# Nanobody replacements against Aspergillus terreus profilin

The target is profilin from Aspergillus terreus: MGAHSAVWQAAIASHDLSGVEASSAGFTLSPQELSGIAAVYQDPTSGFTNGLTIGGEKFVAIKADDRSIYGKKGKEGIVVVKAKSCVMIAHHGESVQTTNAATVVENLVDYINKYS

The starting nanobody, numbered sequentially along its chain: QVQLVESGGGSVQAGGSLRLSCAASGNISSIYAMGWFRQGPGKEREGVASIRTGDGSTYYTDSVKGRFTISQDNAKNTIYLQMNSLKPEDTAMYFCAGADNPFGFILYRGLFPYWGRGTQVTVSS

This is the structural model for those sequences.
């Protein structure tokens, strides 16, 4: 098993983004940050123009649609994917490529949807 | 393919202690995190504790903090749950779970593809 734990943070939010249902230690998302995610789902232009704040850090969206929002801050990134029952929010550090992180999170959401 | 086998369940009086074990075998090189879930009568399965296998960091649900300790022995590919100060509310089937993804430290059932068959813990008053 590899020592990859220091480069990933994640949270599971309710489907309506009203609250955090579970998160990694130290990864705190405010109600304002959850509302920001909801706003990007409603209007992706805001993610491309104004970005998103996640865990106190600002990211610029590079993809945003009705399911998935990918954002970047330098070599760091976020991946937000909406499942049927929840929203998965992940942050990756500089040693992870956003496309690889996106693949992992998308597959996990597919798994969640299969069993929810 | 990963196989998880729990042991150590049983009956105990309130205030007592039990230690659960979960041995992992198969394609375990990809396991990033392991944890314990429990399901009481008429309840949904809930997360209890998890451990990140690489660095040993732990997470606990609030109801067990200070009473339960998760640990690992990587030489034996085994995790443990030391359960102290047991309460009747802790009565449940306890399941070992494994995650082959970097998010398994979150105690959300949908993130764990591998499960054991469970071991019963019964705490009488």
């Amino acid at each position: 098993m590899g020592a990859h734990s220091a480069v990933w943070q994640a949270a599971i939010a309710s489907h309506d983004l009203s609250g955090v249902e579970a998160s990694s230690a130290g990864f705190t998302l405010s109600p304002q940050e959850l509302s920001g995610i909801a706003a990007v789902y409603q209007d992706p232009t805001s993610g491309f123009t104004n970005g998103l704040t996640i865990g106190g850090e600002k990211f610029v969206a590079i993809k945003a649609d009705d399911r998935s929002i990918y954002g970047k801050k330098g070599k760091e990134g976020i991946v937000v994917v909406k499942a049927k029952s929840c929203v998965m929010i992940a942050h990756h550090g500089e040693s992870v490529q956003t496309t690889n992180a996106a693949t992992v999170v998308e597959n996990l959401v597919d798994y969640i949807n299969k069993y929810s | 393919q990963v196989q998880l086998v729990e042991s150590g369940g049983g009956s105990v009086q309130a205030g007592g202690s039990l230690r659960l074990s979960c041995a992992a075998s198969g394609n375990i090189s990809s396991i990033y995190a392991m944890g314990w879930f429990r399901q009481g009568p008429g309840k949904e399965r809930e997360g209890v504790a998890s451990i990140r296998t690489g660095d040993g960091s732990t997470y606990y649900t609030d109801s067990v903090k200070g009473r339960f300790t998760i640990s690992q022995d990587n030489a034996k590919n085994t995790i443990y749950l030391q359960m102290n100060s047991l309460k009747p509310e802790d009565t449940a089937m306890y399941f070992c779970a494994g995650a082959d993804n970097p998010f398994g430290f979150i105690l959300y059932r949908g993130l764990f593809p591998y499960w054991g068959r469970g071991t019963q813990v019964t705490v009488s008053s």

All structures and binding outcomes here are computed predictions, not measurements.

## 1. N to I at position 101

Replacing N with I at position 101, in the binder's CDR3, increases predicted affinity sharply. N101 touches only target L108, whereas I101 also reaches N107 and Y111, and a nonpolar side chain plausibly suits this largely hydrophobic helical surface.

The pose shifts too, so the gain may not be purely local. Binder D100 now hydrogen-bonds to target Y111, and framework D62 meets target A25. Binder P102 and F103 leave target W8, and binder F105 moves into much of the space F103 held. This mutant becomes the parent.

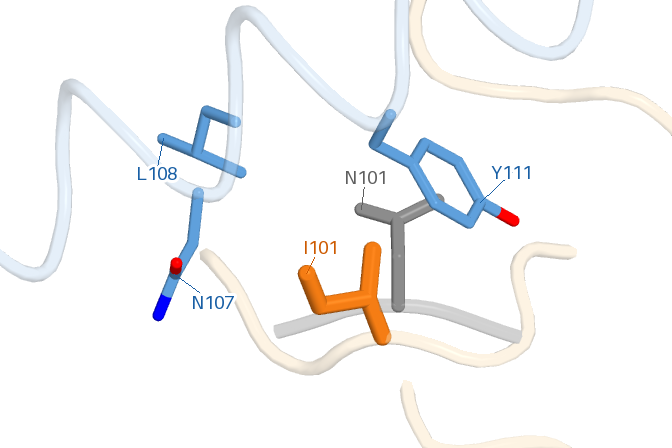
N to I at position 101 by target N107, L108 and Y111, with the old binder laid onto the new pose, the old side chain gray, the new one orange and target residues blue. Dashes in these pictures mark polar contacts in a single prediction; the description keeps to bonds found in a majority of the models.

## 2. F to L at position 105

F to L at CDR3 position 105 is strongly disfavored by the calculation. The parent's F105 sits among target W8, A10, M88, V104 and L108, bridging strand and helix residues, while its backbone hydrogen-bonds to target S24. With leucine, the binder cannot be placed reliably. The smaller side chain probably underfills the site.

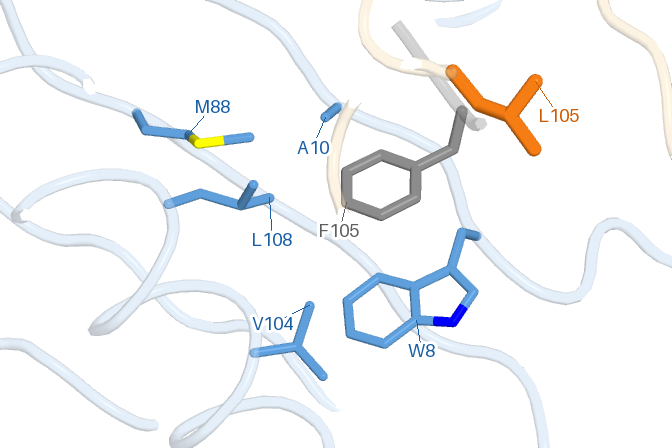
F to L at position 105, overlaid on the parent's pose, with target W8, A10, M88, V104 and L108.

## 3. F to V at position 105

The mutant with F to V at position 105 badly underperforms in silico. Valine gives up the ring's contacts and only grazes target S24, and binder I101 comes away from target N107 and L108. Taken with leucine, this suggests that the site needs aromatic bulk as well as hydrophobicity.

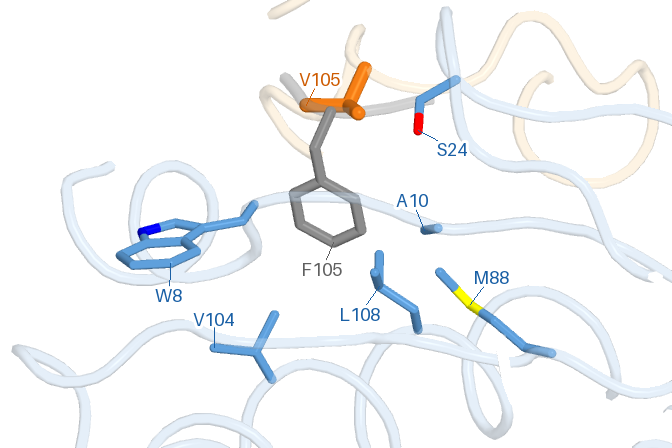
F to V at position 105 with target W8, A10, S24, M88, V104 and L108.

## 4. Y to I at position 108

Predicted affinity decreases steeply with Y to I at CDR3 position 108. Binder Y108 lies against target I12 and A22 on the strands and helical I112, and the mutant has no dependable pose. A short, branched side chain may be unable to span those residues.

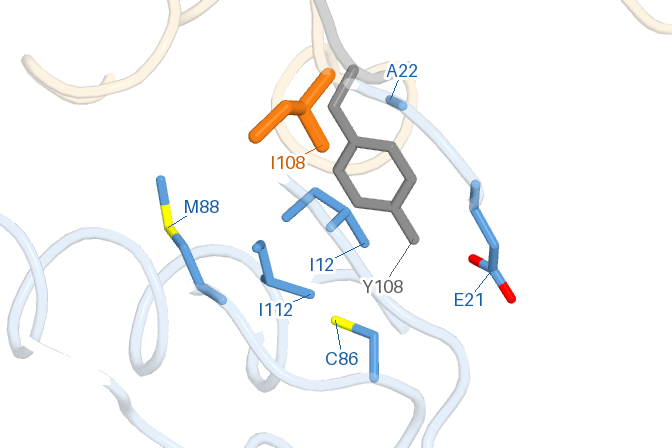
Y to I at position 108, overlaid on the parent's pose, with target I12, A22, C86 and I112 among the residues drawn.

## 5. Y to F at position 108

Y to F at position 108 also underperforms by a wide margin in silico. Phenylalanine keeps the ring that meets target I12, A22 and I112, yet the binding mode is uncertain. That implicates the hydroxyl. It may be relevant that Y108 hydrogen-bonds to target S85 in the starting design, but the parent shows no such bond, so its contacts leave the loss unexplained.

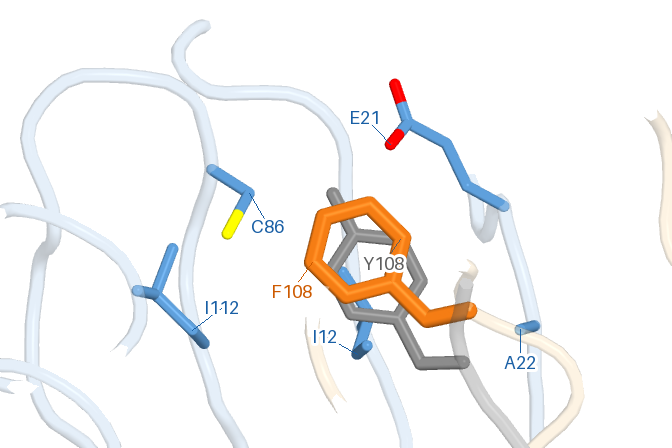
Y to F at position 108 with target I12, E21, A22, C86 and I112.

## 6. F to H at position 103

The calculation favors F to H at CDR3 position 103. Since the pose shifted, F103 has rested only against target L108, which histidine just brushes. Binder Y108 gains target C86, while binder I101 loses target N107 and L108, and binder D62 loses target A25. These changes do not clearly explain the gain, though a more polar ring may suit a position that now seems peripheral. This mutant is the new parent.

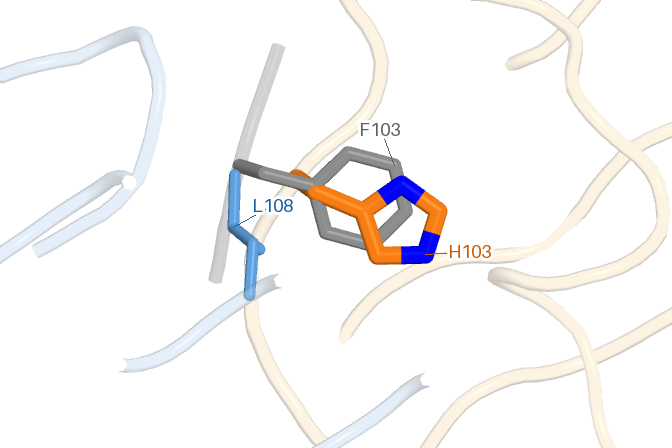
F to H at position 103 beside target L108.

## 7. D to N at position 100

With D to N at CDR3 position 100, predicted affinity decreases greatly. Binder D100 lies against target Y111 and hydrogen-bonds to it through both side chain and backbone. Asparagine preserves all of this and adds a hydrogen bond to target Y115, so the contacts do not account for the result. The negative charge may be what matters.

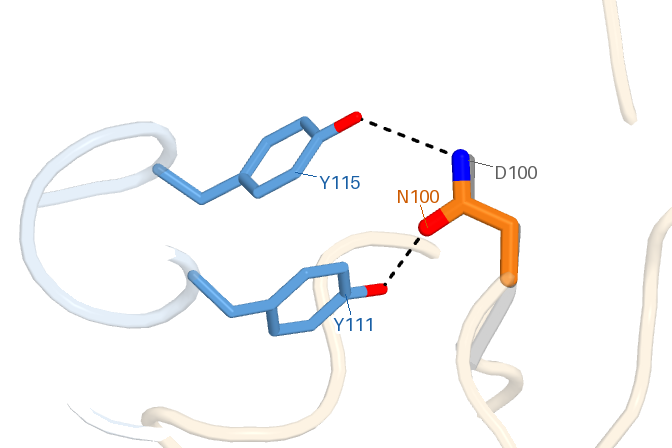
D to N at position 100 with target Y111 and Y115.

## 8. P to K at position 113

P to K at CDR3 position 113 is heavily disfavored by the calculation. Proline nestles against the helical tyrosines Y111 and Y115 of the target, which lysine only skims. Binder I101 regains target L108, but binder A99 and the D100 backbone let go of target Y111, and binder I106 loses target A22. Proline's rigid ring probably both suits the aromatic faces and braces the loop.

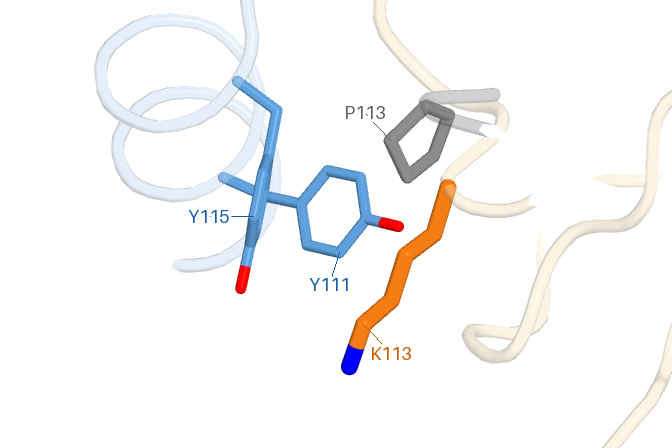
P to K at position 113 with target Y111 and Y115.

## 9. P to V at position 113

In silico, P to V at position 113 markedly underperforms the parent. Valine still contacts both target tyrosines, and binder D62 and F105 pick up target A25 and L108, respectively. However, the A99 contact and the D100 backbone bond to target Y111 disappear again, which points to loop geometry as proline's likely contribution.

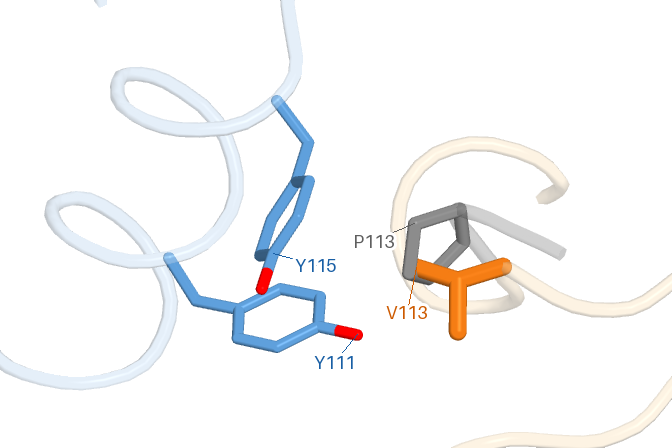
P to V at position 113 with target Y111 and Y115.

## 10. R to F at position 52

R to F at position 52, in CDR2, decreases predicted affinity. Neither side chain makes a persistent contact with the target, and the one change elsewhere is that binder F105 gains target M88. The contacts offer no reason for the decline.

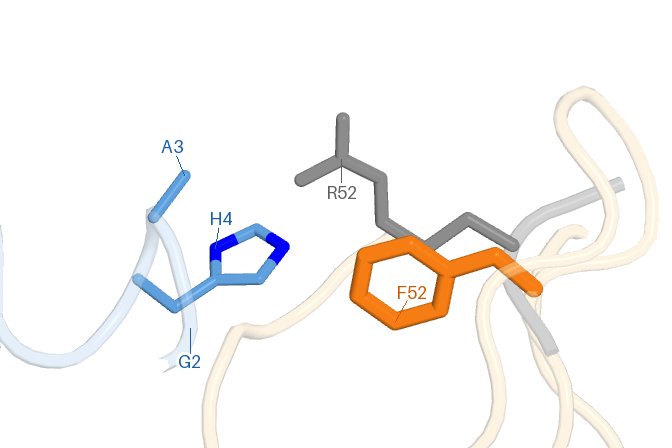
R to F at position 52 with target G2, A3 and H4.

## 11. L to I at position 107

The mutant carrying L to I at CDR3 position 107 outperforms the parent in silico. Either residue has only marginal contact with target A22, so the effect is probably indirect, with a β-branched side chain perhaps steadying the loop between binder I106 and Y108. Binder H103 settles against target L108, and framework D62 returns to target A25 and hydrogen-bonds to the G26 backbone. The replacement is carried forward into the parent.

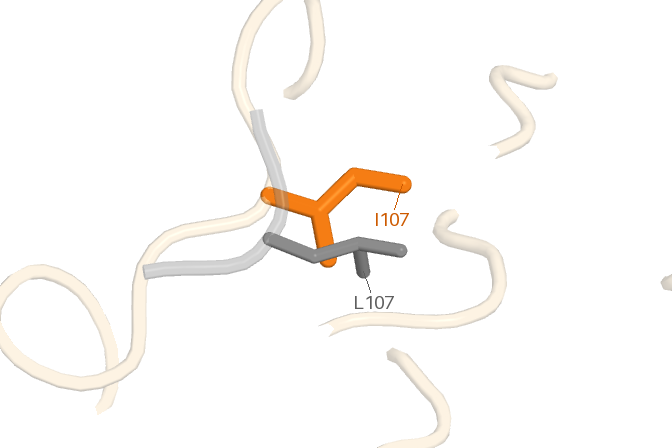
L to I at position 107, with no target residue near enough to be drawn.

## 12. P to L at position 113

P to L at position 113 is disfavored by the calculation. Leucine keeps target Y115 but loses Y111, as does binder A99, and binder H103 loosens from target L108. A larger nonpolar side chain apparently cannot stand in for the proline ring.

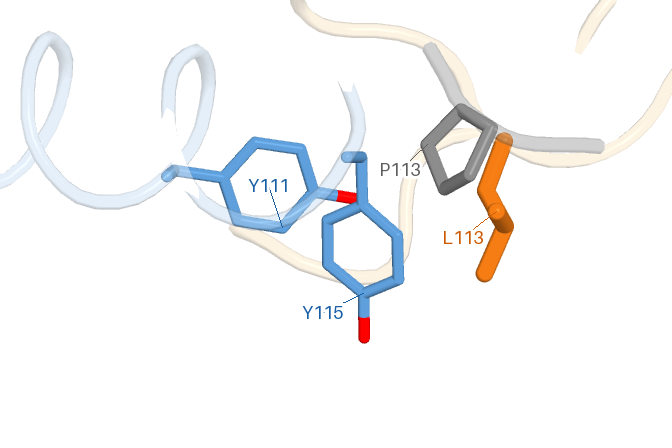
P to L at position 113 with target Y111 and Y115.

## 13. D to I at position 100

A large decrease in predicted affinity follows D to I at position 100. Isoleucine touches target Y111 and Y115 but forms none of aspartate's hydrogen bonds. The pose moves, separating binder A99 from target Y111 and binder P113 from target Y115. Since asparagine keeps the bonds and also fares poorly, the carboxylate itself is the likeliest requirement.

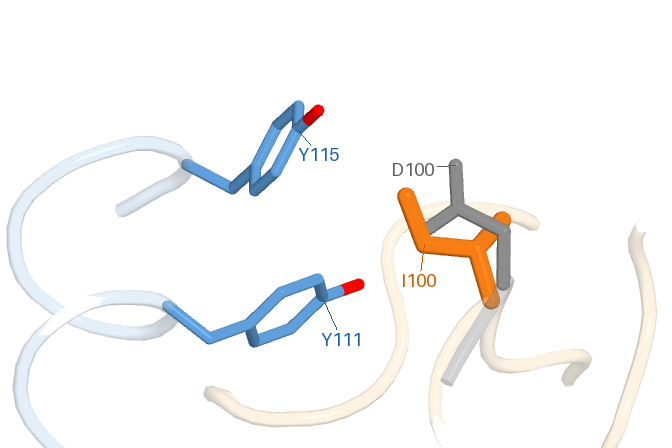
D to I at position 100 with target Y111 and Y115.

## 14. Y to M at position 108

The calculation strongly disfavors Y to M at position 108. In this parent the tyrosine contacts target I12, A22, C86 and I112, while the mutant yields no trustworthy placement. Methionine is long and nonpolar, but it lacks both the flat ring and the hydroxyl, and either could matter.

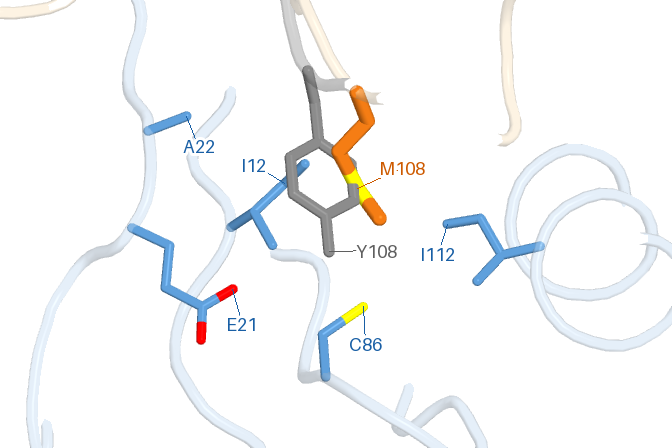
Y to M at position 108 with target I12, E21, A22, C86 and I112.

## 15. Y to N at position 108

Y to N at position 108 decreases predicted affinity drastically. Again the pose is too uncertain to interpret. Asparagine offers a polar group but little surface for target I12, A22, C86 and I112. Together, the replacements here suggest that the site needs tyrosine's ring and hydroxyl in combination.

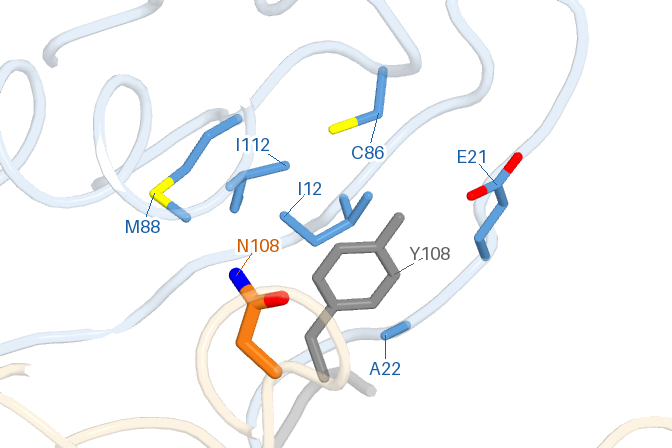
Y to N at position 108, overlaid on the parent's pose, with target I12, A22, C86 and I112 among the residues drawn.

## 16. Y to L at position 114

Predicted affinity is essentially unchanged by Y to L at CDR3 position 114. The tyrosine only glances off target Y115 and leucine makes no lasting contact, so there seems little to lose. The parent keeps its tyrosine.

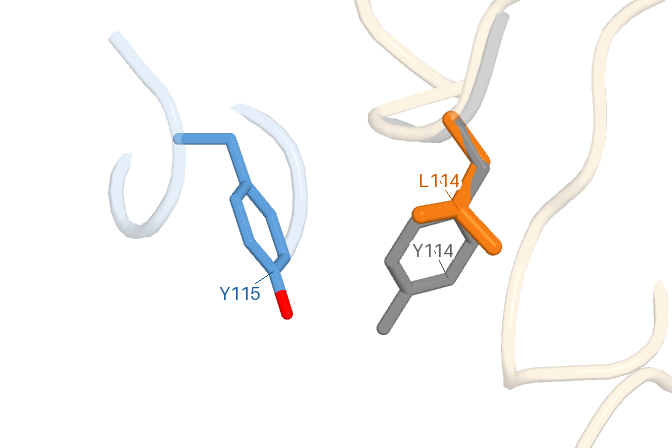
Y to L at position 114 near target Y115.

## 17. P to A at position 113

P to A at position 113 underperforms in silico. Alanine retains only a faint contact with target Y111 and none with Y115. Binder I101 regains target L108, but the A99 contact and D100 backbone bond to target Y111 are lost. Every replacement of this proline detaches A99, which supports a role in shaping the loop.

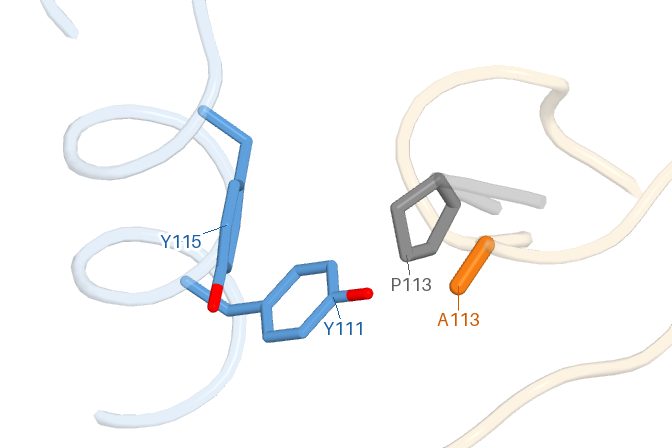
P to A at position 113 with target Y111 and Y115.

## The best design and what the target wants

The best design is mutant 11, which combines N to I at position 101, F to H at position 103 and L to I at position 107. Its interface is modelled confidently, and its predicted affinity is far above that of the starting design.

Its sequence is: QVQLVESGGGSVQAGGSLRLSCAASGNISSIYAMGWFRQGPGKEREGVASIRTGDGSTYYTDSVKGRFTISQDNAKNTIYLQMNSLKPEDTAMYFCAGADIPHGFIIYRGLFPYWGRGTQVTVSS

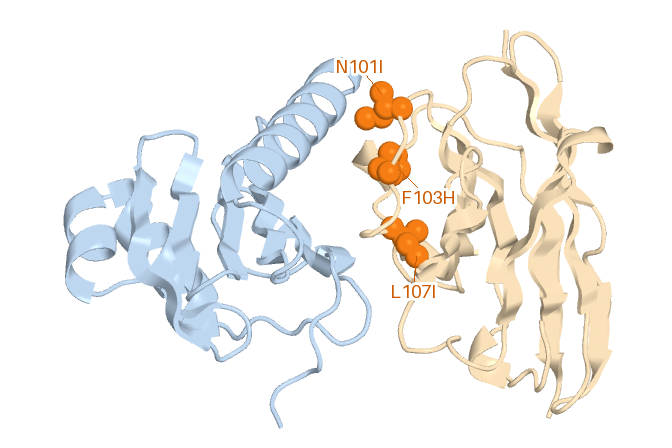
The whole final complex, with the target pale blue, the binder pale orange and side chains that differ from the start as orange spheres.

The predictions favor a binder whose CDR3 covers the hydrophobic surface where profilin's strand and helix residues meet. They favor phenylalanine at binder position 105, against target W8, A10, V104 and L108, and tyrosine at 108, against target I12, A22, C86 and I112. Binder I106 and L111 add nonpolar contacts and framework D62 meets the target loop at A25 and G26, though none of these was varied.

Around target Y111 and Y115, the calculation prefers aspartate at binder position 100, nonpolar isoleucine at 101 and rigid proline at 113. At the margins it favors histidine at 103 and isoleucine at 107, and tolerates leucine at 114.

The changes to avoid, by these predictions, are shrinking binder F105, removing the ring or hydroxyl of Y108, neutralizing D100, replacing P113 and exchanging R52 for phenylalanine. Even conservative replacements that preserve the visible contacts can carry a large predicted cost.